Nanobody design against a VOC domain-containing protein

The target is a VOC domain-containing protein from the Terrabacteria group: MLDHIAIQVNDVAASAAFYDAVLAPLGGERKKRFGANISFGVTGHPLWLVPAQDFEPPREVHIAFTAADRATVDAFHAAALAVGAEVLHAPRLWPEYHDSYYGAFVRDPDGNNIEAVCHCA

The starting nanobody binder, numbered sequentially along its chain: QVQLVESGGGSVQAGGSLRLSCAASGYTFSTGFTGWFRQAPGKEREGVAALLAKDDITYYADSVKGRFTVSLDNAKNTVYLQMNSLKPEDTALYYCAAIGPPKGSSSSGSYGLYWGQGTQVTVSA

Modelled complex:
């Protein structure tokens, strides 16, 4: 279905540091480098950070990452707090989506909406 | 099981220094992600400093940059927070947190958040 996604970022080093932190609780780590591009993943490398060349103010993108359990969502949020990221929504249940939806939302350095979500009871 | 024990808190006058320690059992700091947080009465817990040891990434809140330093002693499996030029605004309960799987028991797909009990820092004017 979805093979990979590439997001354009203003500062690859700053974005890579952010994703190092917030993806670590999810088992995410740097995987591949192709020129200035850096990828992240658990077993593969589906997320790519790509330098923006002709920067226009972008519209935000929303990306949700799977968390194994609610404690992992809480760890994602703590990681974001530890590196000073803006928290959009602290971890909570989202019954408006479904009964077991547990998620947290933060901003990356480019203002994208980054979520960790668990569908576990 | 993961245990984090903070120590080194106490009372000090403004301009003074303290060094907080966070010793771990069941968790290896050299491959981990460690955060220092603080919470003043009636306020939300906030991030103060962080160390992502594998990637050698450090972070400091703007309010403490240049005054606080995080470090790791691998031999003692202990993370430190050196706090210099302390201000009354630094008065809070300080916590260390370990973010990730326990040491020696690789629980693939099990990622946790572990807190210490906290150590009080009081800075008088």
């Amino acid at each position: 279905m979805l093979d990979h996604i590439a997001i354009q970022v203003n500062d690859v080093a700053a974005s890579a540091a952010f994703y190092d932190a917030v993806l670590a609780p999810l088992g995410g780590e740097r995987k591949k480098r192709f020129g200035a591009n850096i990828s992240f993943g658990v077993t593969g490398h589906p997320l790519w950070l790509v330098p923006a060349q002709d920067f226009e103010p972008p519209r935000e993108v929303h990306i949700a990452f799977t968390a194994a359990d609610r404690a992992t969502v809480d760890a994602f949020h703590a990681a974001a707090l530890a590196v000073g990221a803006e928290v959009l929504h602290a971890p909570r249940l989202w019954p408006e989506y479904h009964d077991s939806y547990y998620g947290a939302f933060v901003r990356d350095p480019d203002g994208n909406n980054i979520e960790a979500v668990c569908h576990c009871a | 099981q993961v245990q984090l024990v903070e120590s080194g808190g106490g009372s000090v006058q403004a301009g003074g220094s303290l060094r907080l320690s966070c010793a771990a059992s069941g968790y290896t700091f050299s491959t981990g992600f460690t955060g220092w947080f603080r919470q003043a009465p009636g306020k939300e817990r906030e991030g103060v400093a962080a160390l992502l040891a594998k990637d050698d990434i450090t972070y400091y809140a703007d309010s403490v940059k240049g005054r606080f330093t995080v470090s790791l002693d691998n031999a003692k499996n202990t993370v430190y927070l050196q706090m210099n030029s302390l201000k009354p605004e630094d008065t809070a309960l300080y916590y260390c947190a370990a973010i990730g799987p326990p040491k020696g028991s690789s629980s693939s797909g099990s990622y946790g958040l572990y807190w210490g009990q906290g150590t009080q820092v009081t800075v008088s004017a």

All structures and binding effects here are computed, and none has been tested by experiment.

1. Ala50Val, Ile57His and Gly109Met: keep or toss, binding-wise? Result: Toss; predicted binding worsens greatly. In the starting binder, CDR2 residue Ala50 rests on target Ala82, Ile57 lies against target Ala17 and Asp20, and CDR3 residue Gly109 grazes target Ala68. The candidate cannot be placed reliably on the target, so its contacts are unknown. Added bulk or a more polar residue 57 may disturb the fit.

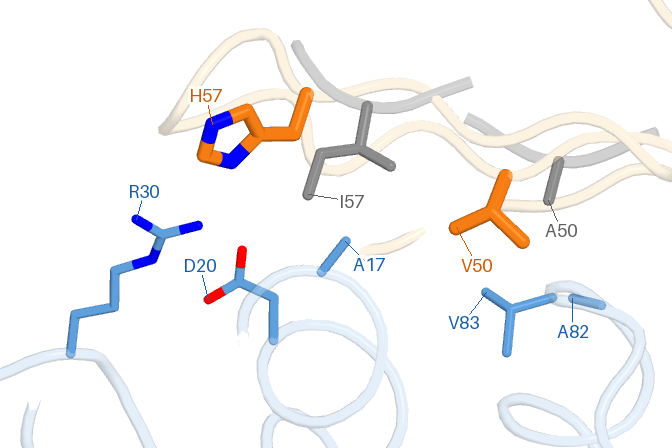
Ile57His and Ala50Val near target Ala17, Asp20 and Ala82, with old side chains gray, new ones orange and target residues blue. The close-ups each come from a single predicted structure, whose polar contacts are dashed; a bond that most other predictions lack is treated as absent in the text.

2. Rank Gly100Pro, Pro101Asn, Ser110Glu and Leu113Val, all in CDR3, against the starting design: which binds more strongly? Result: The candidate is predicted to be stronger and becomes the best design so far. Binder positions 100 and 101 previously made no lasting contact. Now Pro100 brushes target Ala24 and Pro25, while Asn101 hydrogen-bonds to the backbone of target Ala24 and Gly28. Val113 keeps leucine's contacts with target Asp74, Ala75 and Ala78, and position 110 stays unengaged. The new hydrogen bonds may help, but no edit is isolated.

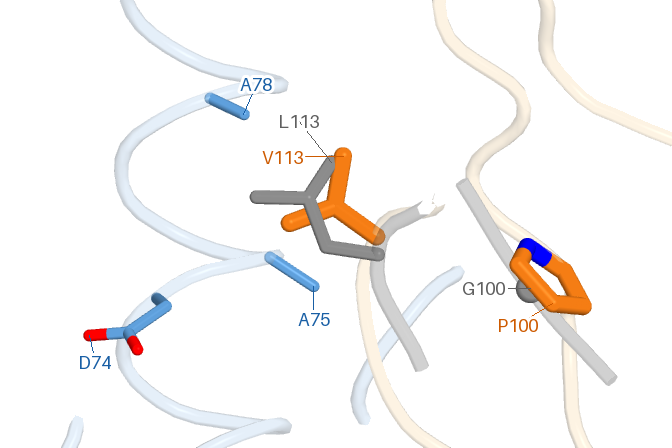
Leu113Val and Gly100Pro, with target Asp74, Ala75 and Ala78.

3. What do Pro100Gly and Val113Leu do to the binder's affinity? Result: They lower predicted affinity sharply and are dropped. Binder Pro100 sat lightly by target Ala24 and Pro25, and Val113 against the helix around target Ala75. With both reverted, no dependable binding arrangement emerges, although Asn101 remains. The asparagine may need support from a stiffer loop or the smaller valine.

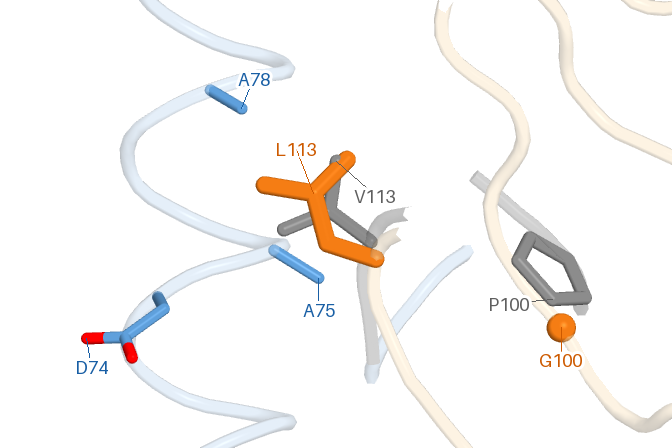
Val113Leu and Pro100Gly, with target Asp74, Ala75 and Ala78.

4. Briefly: Pro100Val with Val113Ile, and binding? Result: Predicted binding is badly impaired, so neither edit stays. Binder Val100 only skims target Pro25, and Ile113 retains target Ala75 but loses Asp74 and Ala78. Binder Ile99, Lys103 and Tyr111 also shed contacts, suggesting that CDR3 as a whole sits less well.

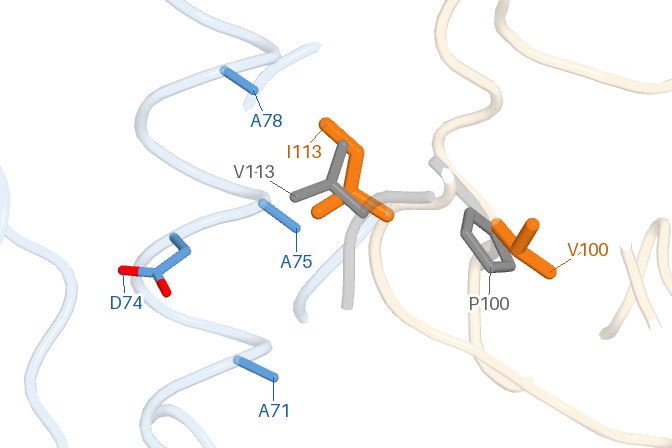
Val113Ile and Pro100Val, with target Ala71, Asp74, Ala75 and Ala78.

5. Could Tyr59Glu and Ile99Pro give the binder a tighter hold? Result: No, the predicted hold is far looser, and both are discarded. Binder Tyr59, in CDR2, hydrogen-bonded to the backbone of target Ala17 and touched Val83. Ile99, in CDR3, covered target Pro25, Ala78 and Ala79. The candidate's position is uncertain. Glutamate may suit this largely nonpolar surface poorly, and proline may distort the loop.

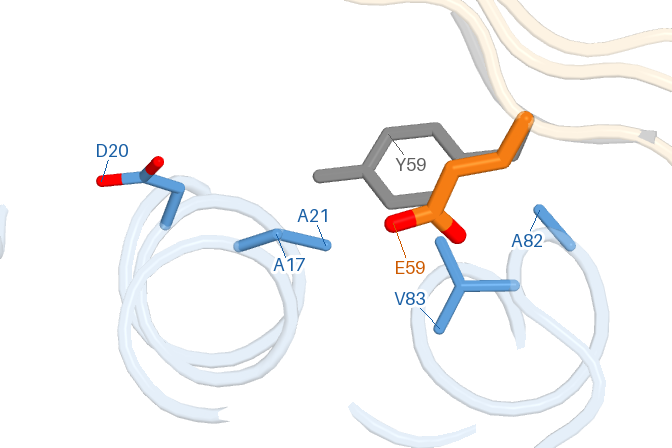
Tyr59Glu, laid onto the earlier design's pose, near target Ala17, Asp20 and Val83.

6. Leu52Ile and Asn101Gly: keep or toss? Result: Toss; computed binding worsens markedly. In CDR2, Ile52 keeps leucine's contact with target Asp20 and adds Ala21. Gly101, however, only brushes target Ala24 and Pro25, having no side chain to replace asparagine's hydrogen bonds. Binder Tyr59 also loses its bond to target Ala17. These polar losses plausibly outweigh the extra packing.

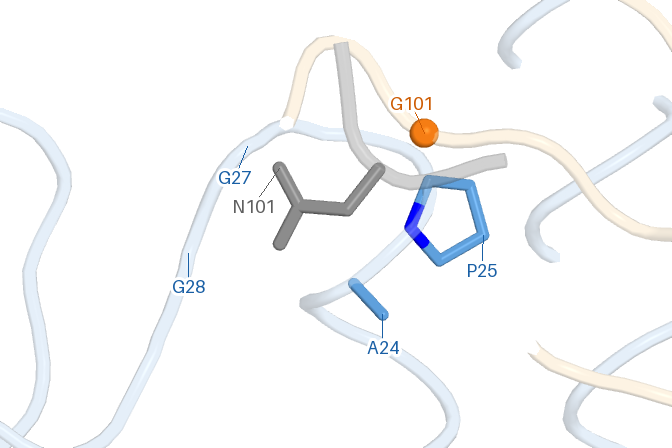
Asn101Gly beside target Ala24, Pro25, Gly27 and Gly28.

7. Rank Lys103Leu with Gly112Trp against the best design so far: which binds more strongly? Result: Neither; they look equivalent in prediction, and the edits are not adopted. In CDR3, Leu103 gives up lysine's hydrogen bond to the backbone of target Val42, but escapes the like charge of target Lys31 and touches Gly27 and Glu29. Trp112 leans on target Ala71, which glycine only grazed. Gains and losses may cancel.

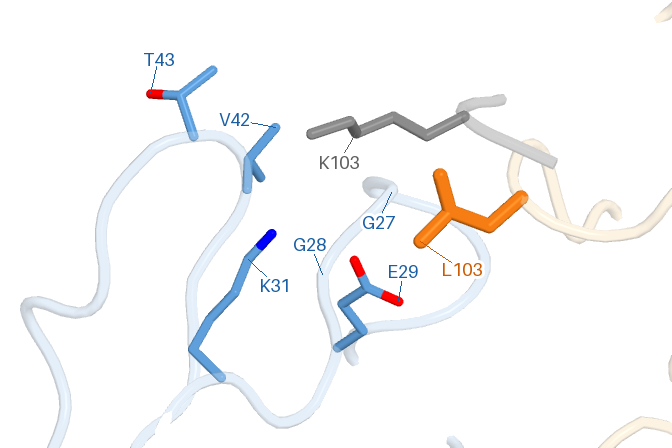
Lys103Leu near target Gly27, Glu29, Lys31 and Val42.

8. What do Lys54Arg and Ile99Thr do to affinity? Result: They lower it greatly in the model and are rejected. Binder Lys54, in CDR2, formed a salt bridge with target Glu29, and Ile99 lay on nonpolar target Pro25, Ala78 and Ala79. No trustworthy complex is obtained. Arginine preserves the charge, so the smaller, more polar threonine is the likelier cause, though this is unproven.

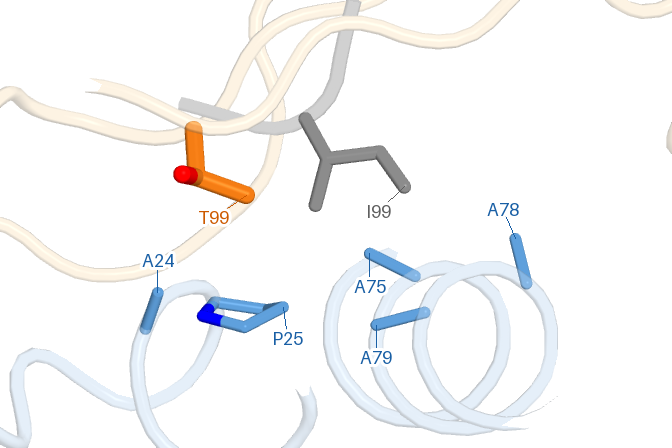
Ile99Thr near target Pro25, Ala78 and Ala79.

9. Briefly: Phe33Leu with Val113Leu, and binding? Result: The pair impairs predicted binding and is set aside. In CDR1, Leu33 keeps target Ala21 and Ala79 but loses phenylalanine's reach to Ala82 and Val83. Leu113 touches the same residues as valine, yet binder Asn101 loses its hydrogen bonds to target Ala24 and Gly28. A small shift in CDR3 may be responsible.

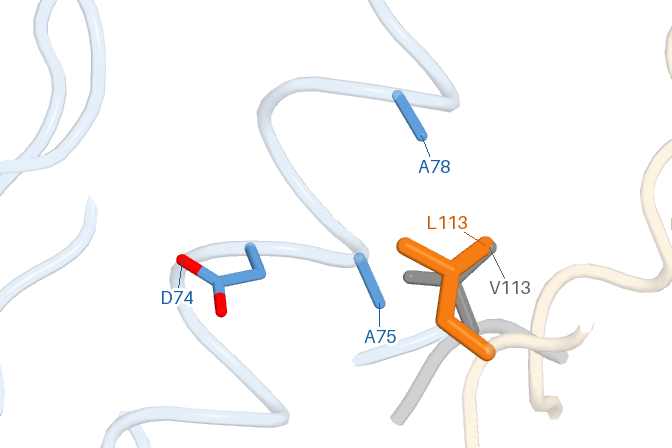
Val113Leu beside target Asp74, Ala75 and Ala78.

10. Could Phe33Ile, Leu52Ala and Tyr59Glu tighten the hold? Result: No, the modelled hold is much looser, and none is kept. Binder Phe33 bridged the helices carrying target Ala21 and Ala79, Leu52 met target Asp20, and Tyr59 bonded to target Ala17. The candidate has no reliable placement. All these side chains shrink, which probably strips away nonpolar coverage.

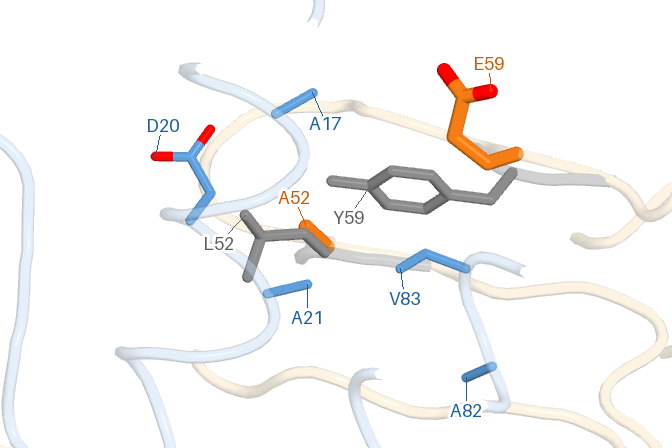
Tyr59Glu and Leu52Ala, laid onto the earlier design's pose, near target Ala17, Asp20 and Ala21.

11. Ile99Asp, Tyr111Phe and Gly112Arg: keep or toss? Result: Toss; predicted binding worsens severely. Binder Tyr111 lay against target Ala68 and Thr72, with Gly112 skimming the adjoining helix. The new contacts cannot be established. Aspartate at binder position 99 would press a charge against target Pro25 and nearby alanines, a plausible penalty because nothing there replaces the water it loses.

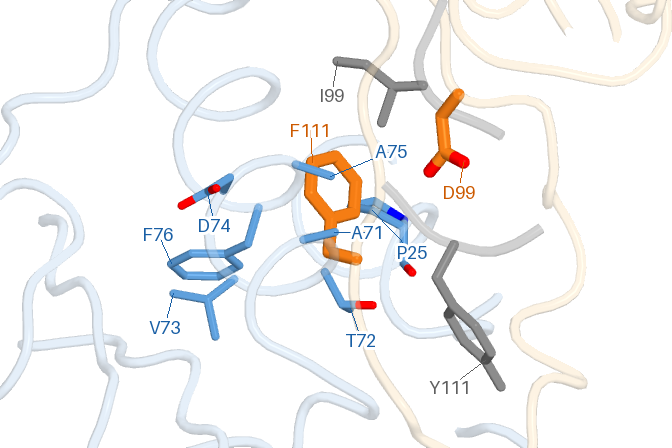
Tyr111Phe and Ile99Asp, laid onto the earlier design's pose, near target Pro25, Thr72 and Ala75.

12. Rank Phe33Tyr, Ile99Asp and Pro102Arg against the best design so far: which binds more strongly? Result: The existing design, by a wide predicted margin, so it stays. Binder Pro102 rested on target Pro25 and Gly27, while Phe33 and Ile99 covered alanine-rich helix faces. This candidate also lacks a credible bound position. Each edit adds polarity where the contact was nonpolar, so any could contribute.

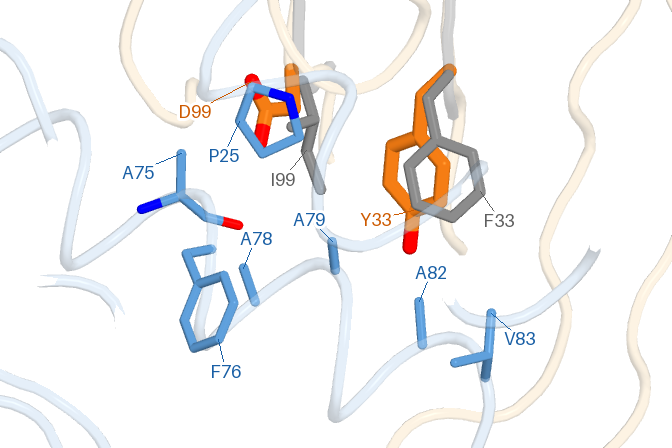
Phe33Tyr and Ile99Asp, laid onto the earlier design's pose, near target Pro25, Ala79 and Ala82.

13. What do Tyr59Arg, Tyr111Val and Gly112Ala do to affinity? Result: Nothing meaningful; predicted affinity holds steady, and the edits are left behind. Binder Arg59 keeps target Val83 but loses the hydrogen bond to Ala17. Val111 only grazes target Asp69, Ala71 and Thr72, and Ala112 brushes Ala71. Neither tyrosine seems indispensable, although new contacts, such as binder Ile57 with target Asp20, may compensate.

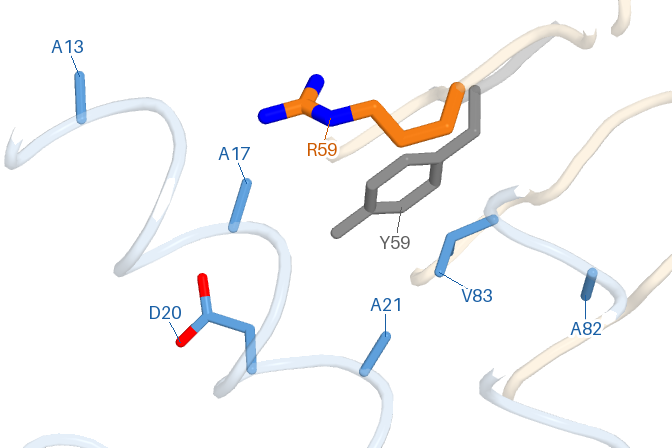
Tyr59Arg near target Ala17, Asp20 and Val83.

14. Briefly: Pro100Glu with Lys103Arg, and binding? Result: Computed binding is impaired, and both are dropped. Binder Arg103 trades lysine's bond to target Val42 for one to the Gly28 backbone and a salt bridge with Glu29. Glu100 just reaches target Pro25 and Ala75, while binder Asn101 loses its bond to target Ala24. Losing proline's rigidity may cost more than the salt bridge returns.

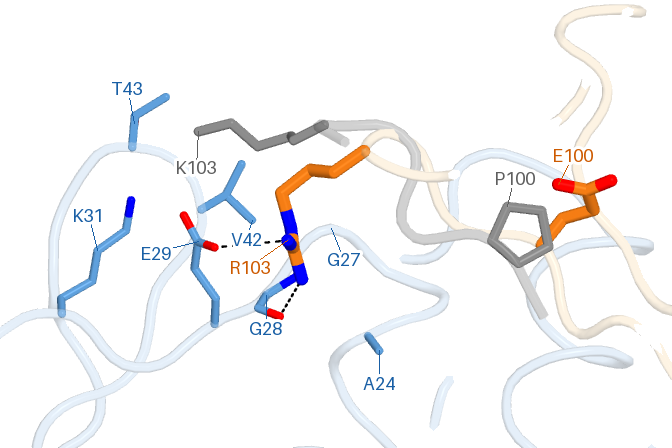
Lys103Arg and Pro100Glu near target Ala24, Gly28, Glu29 and Val42.

15. Could Phe33Leu, Leu52Phe, Lys54Ser and Tyr111Phe tighten the hold? Result: No, the predicted hold stays similar, and the best design so far is unchanged. Binder Leu33 retains only target Ala79, whereas Phe52 spreads from target Asp20 onto Ala21 and Ala24. Ser54 forfeits the salt bridge to target Glu29, and Phe111 lightly touches target Asp69 and Thr72. The ring at position 52 may offset these losses.

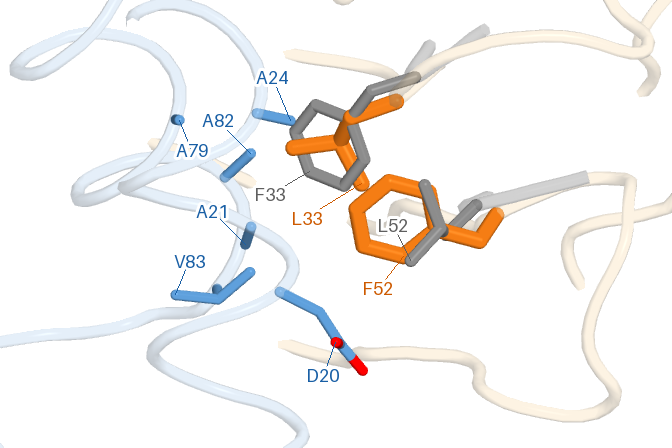
Phe33Leu and Leu52Phe near target Asp20, Ala21, Ala24 and Ala79.

16. Phe33Ile, Ile99Val and Val113Leu: keep or toss? Result: Toss; expected binding worsens greatly. The original binder residues all met the helix running from target Asp74 to Val83, and the candidate cannot be positioned with confidence. Every replacement is hydrophobic, which suggests that shape matters as well as chemistry on this surface.

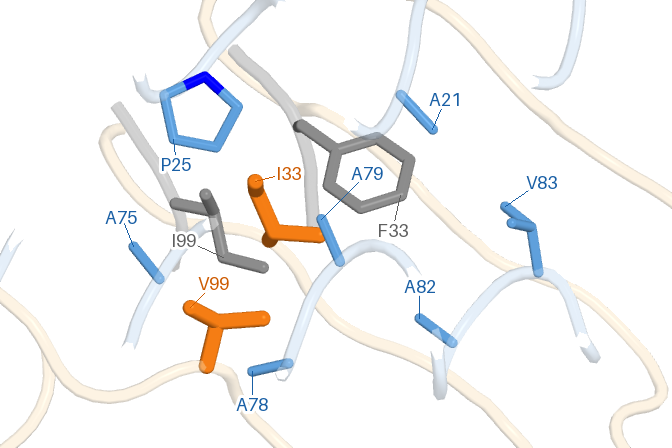
Phe33Ile and Ile99Val near target Pro25, Ala78, Ala79 and Ala82.

17. Rank Thr31Ser, Phe33Leu and Gly104Arg against the best design so far: which binds more strongly? Result: The candidate appears stronger in prediction, and all its edits carry forward. In CDR3, Arg104 forms a salt bridge with target Glu29 where glycine made no lasting contact. Binder Leu33 keeps target Ala21 and Ala79 but loses Ala82 and Val83, and CDR1 position 31 remains unengaged. The charge pair is a plausible contributor, though it is not tested alone.

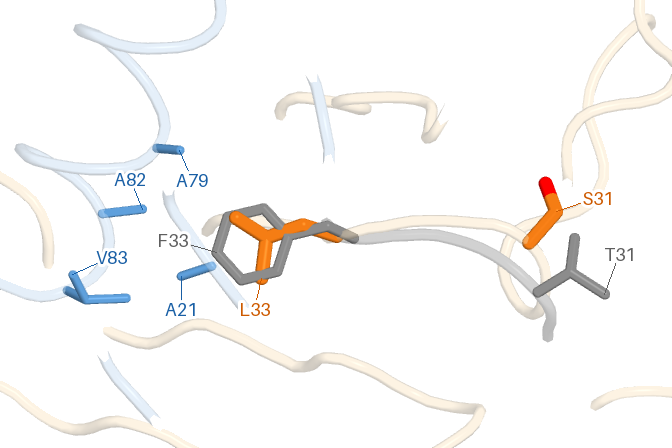
Phe33Leu and Thr31Ser, with target Ala21, Ala79, Ala82 and Val83.

18. What do Ala50Met and Ser105Gly do to affinity? Result: They raise predicted affinity and are kept. Binder Met50 meets target Ala82, as alanine did, and CDR3 position 105 makes no steady contact either way. Elsewhere, binder framework residue Gly47 gains a backbone-to-backbone hydrogen bond with target Leu81, and Arg104 settles against target Glu29. Flexible methionine may fill space better, or glycine may ease the loop into place.

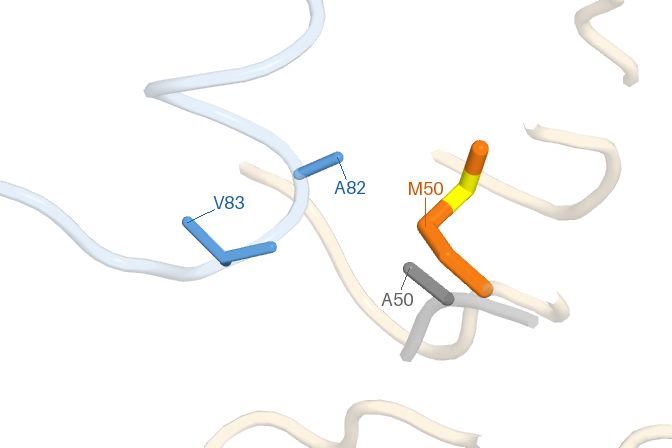
Ala50Met beside target Ala82 and Val83.

Candidate 18 is the best design overall, with a confidently modelled interface and far better predicted binding than the start: QVQLVESGGGSVQAGGSLRLSCAASGYTFSSGLTGWFRQAPGKEREGVAMLLAKDDITYYADSVKGRFTVSLDNAKNTVYLQMNSLKPEDTALYYCAAIPNPKRGSSSGEYGVYWGQGTQVTVSA

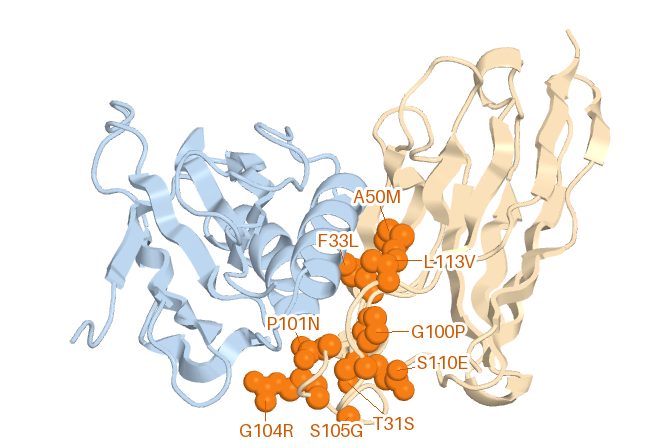
The final complex, target pale blue and binder pale orange, with side chains that differ from the start as orange spheres.

On this target's alanine-rich helices, the predictions favor well-fitted nonpolar side chains. Binder Ile99 covers target Pro25, Ala78 and Ala79, leucine or phenylalanine at 33 meets target Ala21 and Ala79, and Val113 touches target Ala75. Binder Phe37 and Met50 lie by target Ala82, with Leu52 and Tyr59 along the helix bearing target Ala17 and Asp20.

At the neighboring target loop and strand, the predictions favor polar partners. Binder Asn101, flanked by Pro100 and Pro102, bonds to the backbone of target Ala24 and Gly28. Binder Arg104 pairs with target Glu29 and bonds to the backbone of Gly27, Gly41 and Val42. Binder positions 54, 111 and 112 appear more forgiving.

The predictions argue against replacing binder Ile99, Pro100 or Asn101, enlarging Val113, or placing isoleucine at 33 or glutamate at 59. These edits always come with others, so each warning remains an inference.